User: The target is a YafQ family toxin from a gammaproteobacterial type II toxin-antitoxin system: MKNKLRILKPSNQFKRDLKKYLTETISSDYLVVMSCLLKDEIIPEKYRDHALTGDLKGCRDCHIKPDLVLIYRDTGERIELLRLGSHSELF
The starting design is a nanobody: QVQLQESGGGLVQAGGSLRLSCAASGSIFRILSMGWYRQAPGKQRELVAVIILGLPFYADSVKGRFTISRDNAKNTVYLQMDSLRPEDTAVYYCNALIVGSTPGEYWGQGTQVTVSS
How does it sit?

Reply: Numbering each chain sequentially, CDR2 and nearby framework lie against target K15, L18, K19, L22, I26 and Y30. CDR1 meets target L31, M34 and L38, while CDR3 reaches target I26, L31, S35 and K39. All structures here, and every gain, loss or tie in binding, are computed rather than measured.

User: What's the verdict on binder substitutions S to F at position 33 and I to L at position 98? The old residues graze target I26 and L31, respectively.

Reply: Unfavorable, with much weaker predicted binding. F33 packs against target I26, but binder L97 loses that contact, so the ring may be displacing a neighbor. L98 remains peripheral.

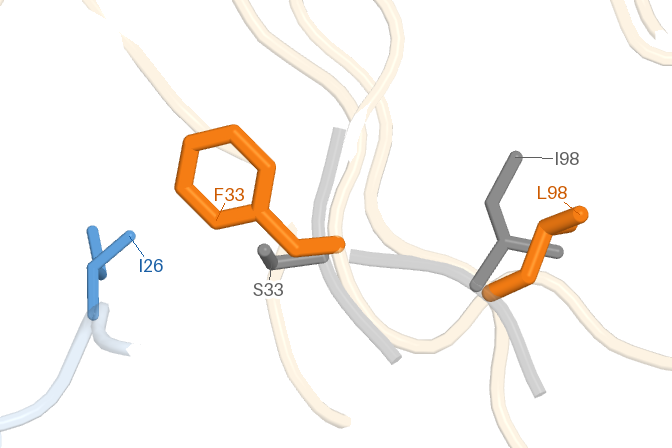
S to F at position 33 and I to L at position 98 near target I26, with old side chains gray, new ones orange and target residues blue. Here and below, any dashes link polar atoms that lie close in one sampled model; the text counts only contacts that most of the models share.

User: Predict the consequence of F to Y at position 29 and R to I at position 30. F29 brushes target L5 and K39; R30 rests on target L38.

Reply: Probably no change in engagement, so the starting design stays. Y29 packs more closely on both partners and I30 keeps target L38, but binder L53 loses target L81.

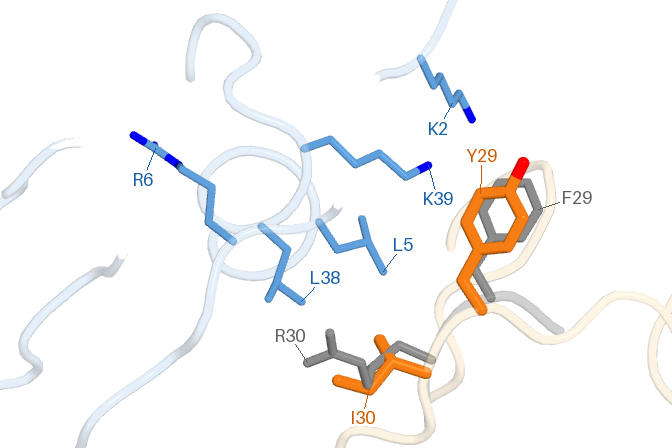
F to Y at position 29 and R to I at position 30, near target L5, L38 and K39.

User: Would it bind better or worse after L to R at position 97 and G to F at position 104? L97 contacts target I26; G104 skims target L31.

Reply: Far worse, by prediction, with no reliable pose. Either a charge or a bulky ring could disrupt this hydrophobic patch.

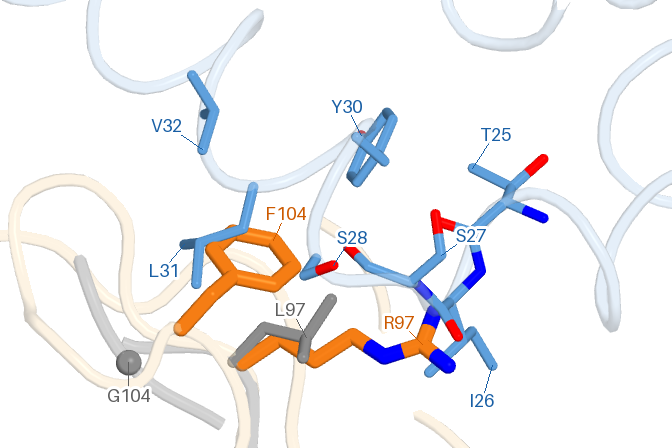
L to R at position 97 and G to F at position 104, overlaid on the earlier pose near target I26 and L31.

User: What's the binding verdict on R to F at position 30 and S to E at position 101? R30 touches target L38; S101 hardly reaches target K39.

Reply: Favorable: stronger predicted binding, making this the best design so far. F30 packs against target L8 and L38, and E101 forms a backbone hydrogen bond with target K39. A ring plausibly suits those leucines, though either substitution could be responsible.

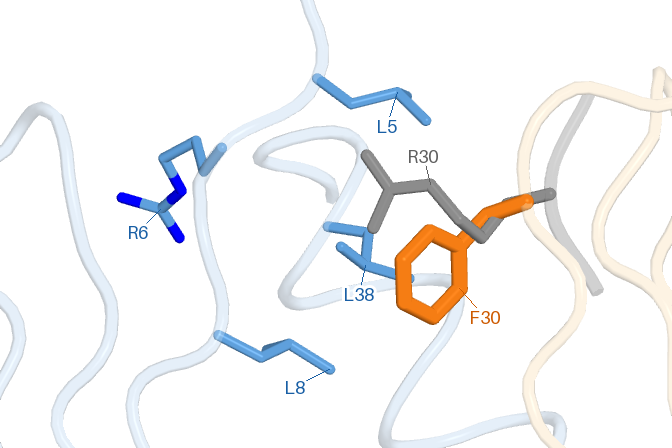
R to F at position 30, near target L8 and L38.

User: What's the verdict on I to L at position 52 and I to F at position 98? I52 contacts target L18 and L22; I98 grazes target L31.

Reply: Unfavorable, with weaker binding expected, so both isoleucines stay. L52 trades target L22 for Y30, F98 adds no packing, and binder F29 loses target K39. Isoleucine's branching may fit better at either position.

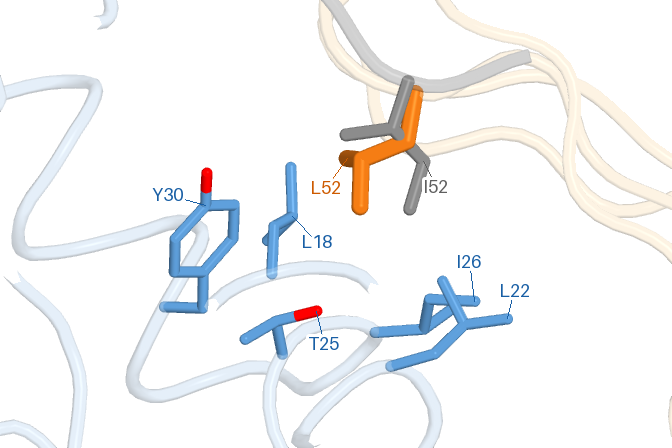
I to L at position 52, near target L18, L22 and Y30.

User: Predict the consequence of L to N at position 53 and G to S at position 100. L53 now only skims target L8, F14, Y30 and L81; G100 has a backbone hydrogen bond with target K39.

Reply: Probably stronger engagement, and both substitutions carry forward. N53 packs against and hydrogen-bonds to target Y30, while S100 keeps the backbone bond. A defined polar contact may be worth more than a loosely seated leucine, though serine could contribute too.

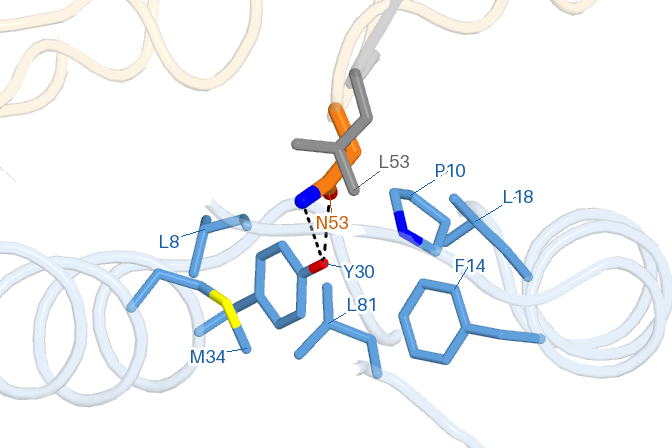
L to N at position 53, near target F14, Y30 and L81.

User: Better or worse after L to Q at position 32 and L to F at position 55? L32 sits against target Y30, L31 and M34, and L55 against target K15.

Reply: Much worse, apparently: the prediction finds no dependable pose. Glutamine may be too polar for that hydrophobic cluster, but F55 could share the blame.

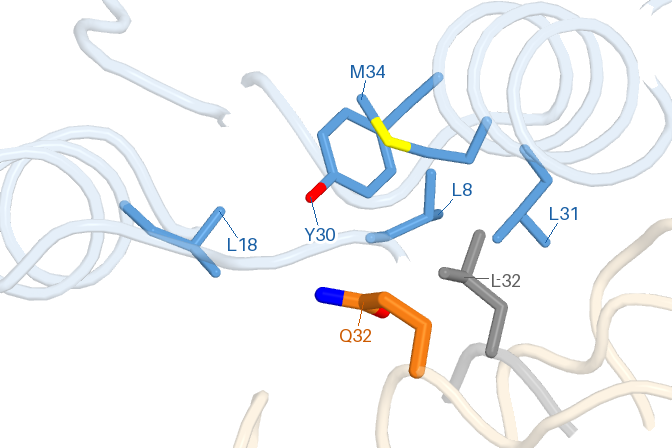
L to Q at position 32, near target Y30, L31 and M34.

User: What's the binding verdict on F to R at position 30 and L to F at position 32? F30 contacts target L5 and L38; L32 contacts target Y30, L31 and M34.

Reply: Unfavorable: far weaker predicted binding. R30 keeps only target L38. F32 spreads across target L8, L31, M34, S35 and L38, but both it and binder N53 lack packing on target Y30. The larger ring may shift the fit.

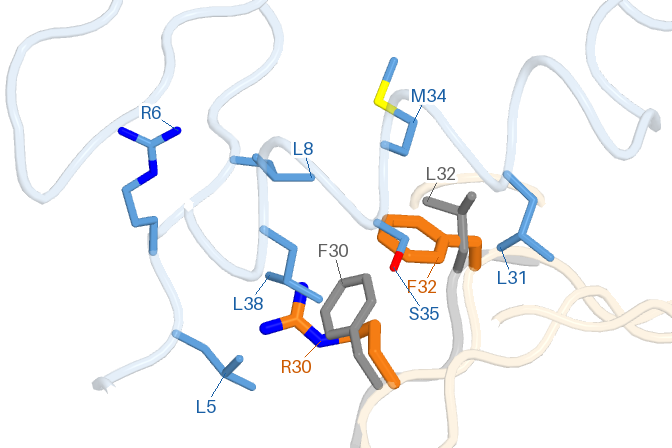
F to R at position 30 and L to F at position 32, near target L31, M34 and L38.

User: What's the verdict on S to W at position 33 and E to M at position 105? The old residues lightly touch target I26 and L31, respectively.

Reply: Very unfavorable in the prediction, with no credible pose. Both candidates with a ring at binder position 33 fare badly, suggesting limited room, although neither isolates it.

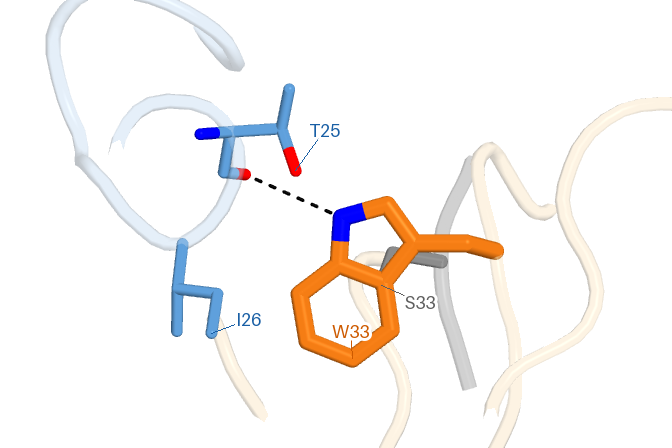
S to W at position 33, near target T25 and I26.

User: Predict the consequence of L to F at position 97 and P to I at position 103. L97 contacts target I26, S27 and L31; P103 contacts target L31 and S35.

Reply: Probably far weaker engagement, and the pose becomes uncertain. Both replacements are hydrophobic, so the cost may be extra bulk or the loss of proline's rigidity.

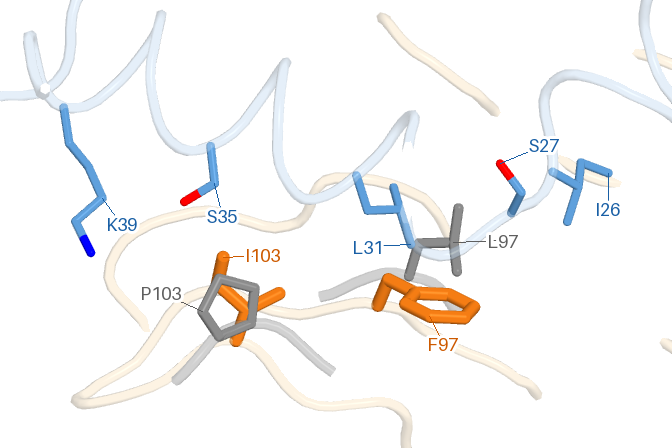
L to F at position 97 and P to I at position 103, near target I26, L31 and S35.

User: Better or worse after L to Y at position 55, I to M at position 98 and S to Y at position 100? L55 contacts target K15, I98 brushes target L31, and S100 has its backbone bond with target K39.

Reply: Far worse is the prediction, without a trustworthy pose. Either tyrosine might crowd the interface, but the effects can't be separated.

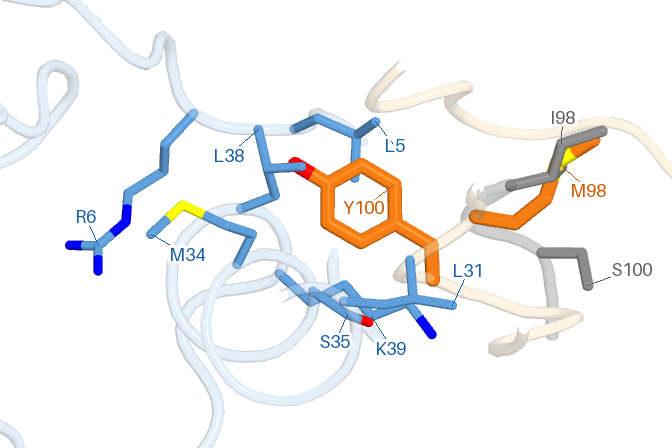
S to Y at position 100 and I to M at position 98, overlaid on the earlier pose near target L31 and K39.

User: What's the binding verdict on F to L at position 29, V to I at position 50 and G to A at position 104? F29 contacts target K39, V50 contacts target L22 and I26, and G104 grazes target L31.

Reply: Favorable: stronger modelled binding, giving a new best design so far. I50 keeps both partners, while L29 and A104 touch the target only lightly. Isoleucine may fill the space better, but the contacts don't explain the gain; binder L47 and L97 actually lose some.

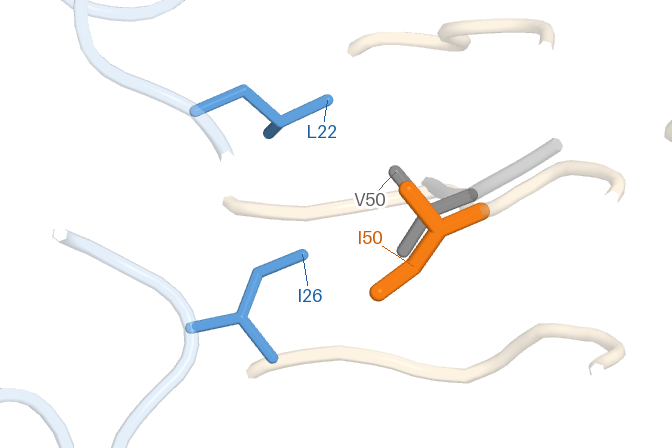
V to I at position 50, near target L22 and I26.

User: What's the verdict on L to Y at position 29 and L to H at position 55? L29 skims target L5 and K39; L55 lies along target K15.

Reply: Unfavorable, with much weaker binding expected. Yet Y29 packs against target K39, and H55 adds a hydrogen bond to target K15. Y29 appeared in a neutral candidate earlier, so histidine is the likelier cause.

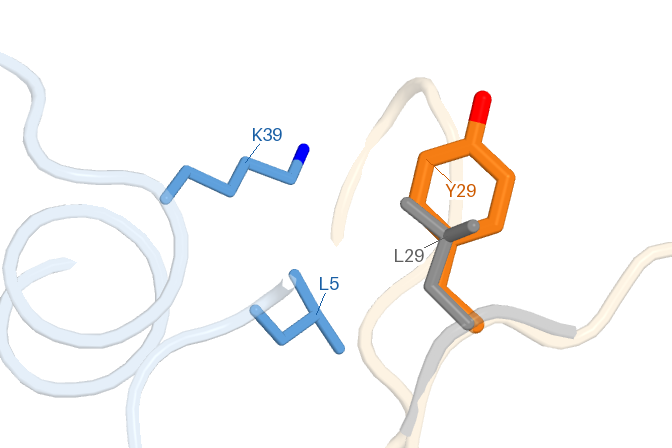
L to Y at position 29, near target L5 and K39.

User: Predict the consequence of F to G at position 30 and I to Y at position 52. F30 rests on target L38, and I52 on target Y30.

Reply: Probably far weaker engagement. G30 gives up target L38. Y52 packs widely and hydrogen-bonds to target T25, but binder N53 loses its packing on target Y30. The new contacts seemingly can't offset these losses.

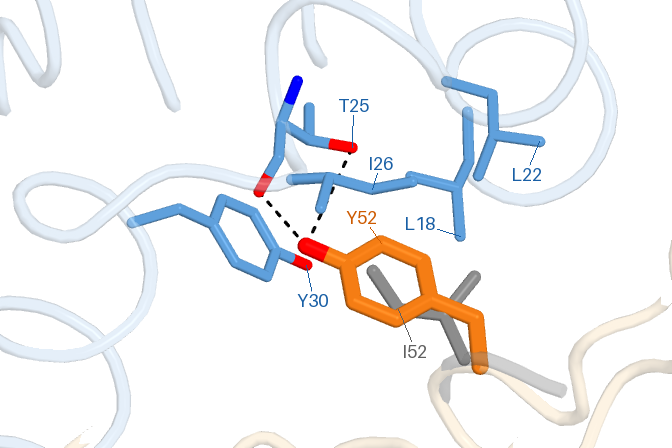
I to Y at position 52, near target L22, T25 and Y30.

User: Better or worse after N to L at position 53, L to E at position 55 and S to G at position 100? N53 hydrogen-bonds to target Y30, L55 contacts target K15, and S100 has the backbone bond with target K39.

Reply: Worse, according to the prediction. E55 forms a salt bridge with target K15 and G100 keeps the backbone bond, but binder positions 32, 52 and 53 all loosen their hold on target Y30, which may matter more.

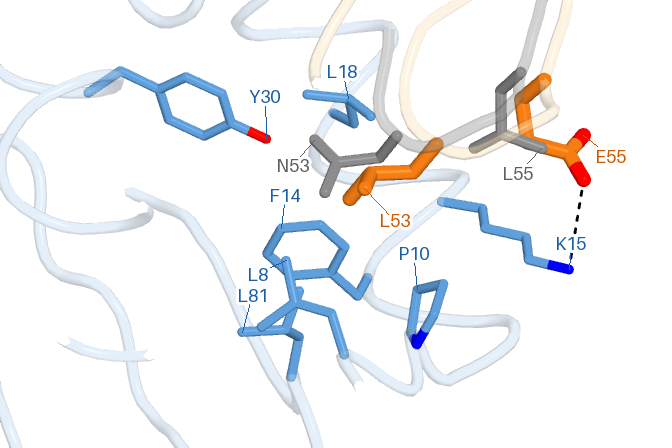
N to L at position 53 and L to E at position 55, near target K15 and Y30.

User: What's the binding verdict on N to S at position 53 and I to P at position 98? N53 packs against and hydrogen-bonds to target Y30; I98 grazes target L31.

Reply: Unfavorable: far weaker predicted binding. S53 keeps the hydrogen bond without the packing. P98 remains peripheral, but binder E101 loses its bond with target K39, so proline may distort CDR3.

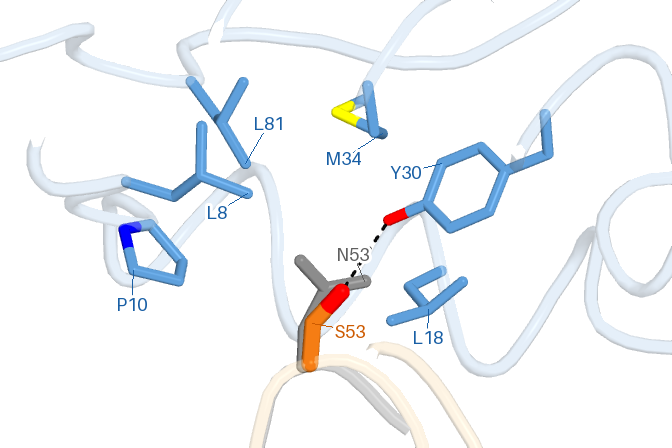
N to S at position 53, near target Y30 and M34.

User: Which design comes out best overall?

Reply: The one carrying L29, F30, I50, N53, S100, E101 and A104, with a confidently modelled interface and far stronger predicted binding than the start: QVQLQESGGGLVQAGGSLRLSCAASGSILFILSMGWYRQAPGKQRELVAIIINGLPFYADSVKGRFTISRDNAKNTVYLQMDSLRPEDTAVYYCNALIVSETPAEYWGQGTQVTVSS

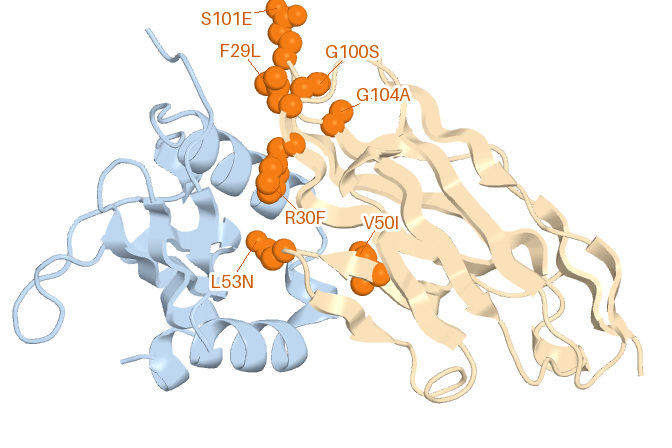
The whole final complex, with the target pale blue, the binder pale orange and side chains that differ from the start as orange spheres.

User: What does this target want from a binder?

Reply: The predictions favor closely fitted hydrophobic side chains: binder F30 on target L38, I50 on target L22 and I26, L55 on target K15, F57 on target L18, K19 and L22, and L97 and P103 on target L31. Target Y30 looks central, with binder L32 and I52 packing against it and N53 adding a hydrogen bond. Binder S100 and E101 hold target K39 through backbone bonds.

They disfavor rings at binder positions 32, 33, 52 and 55, polar replacements for L32 or L97, and replacing I98. Because substitutions come in groups, these individual preferences are inferences. Extra contacts, even a salt bridge, bring no predicted gain in the candidates that give up packing on target Y30.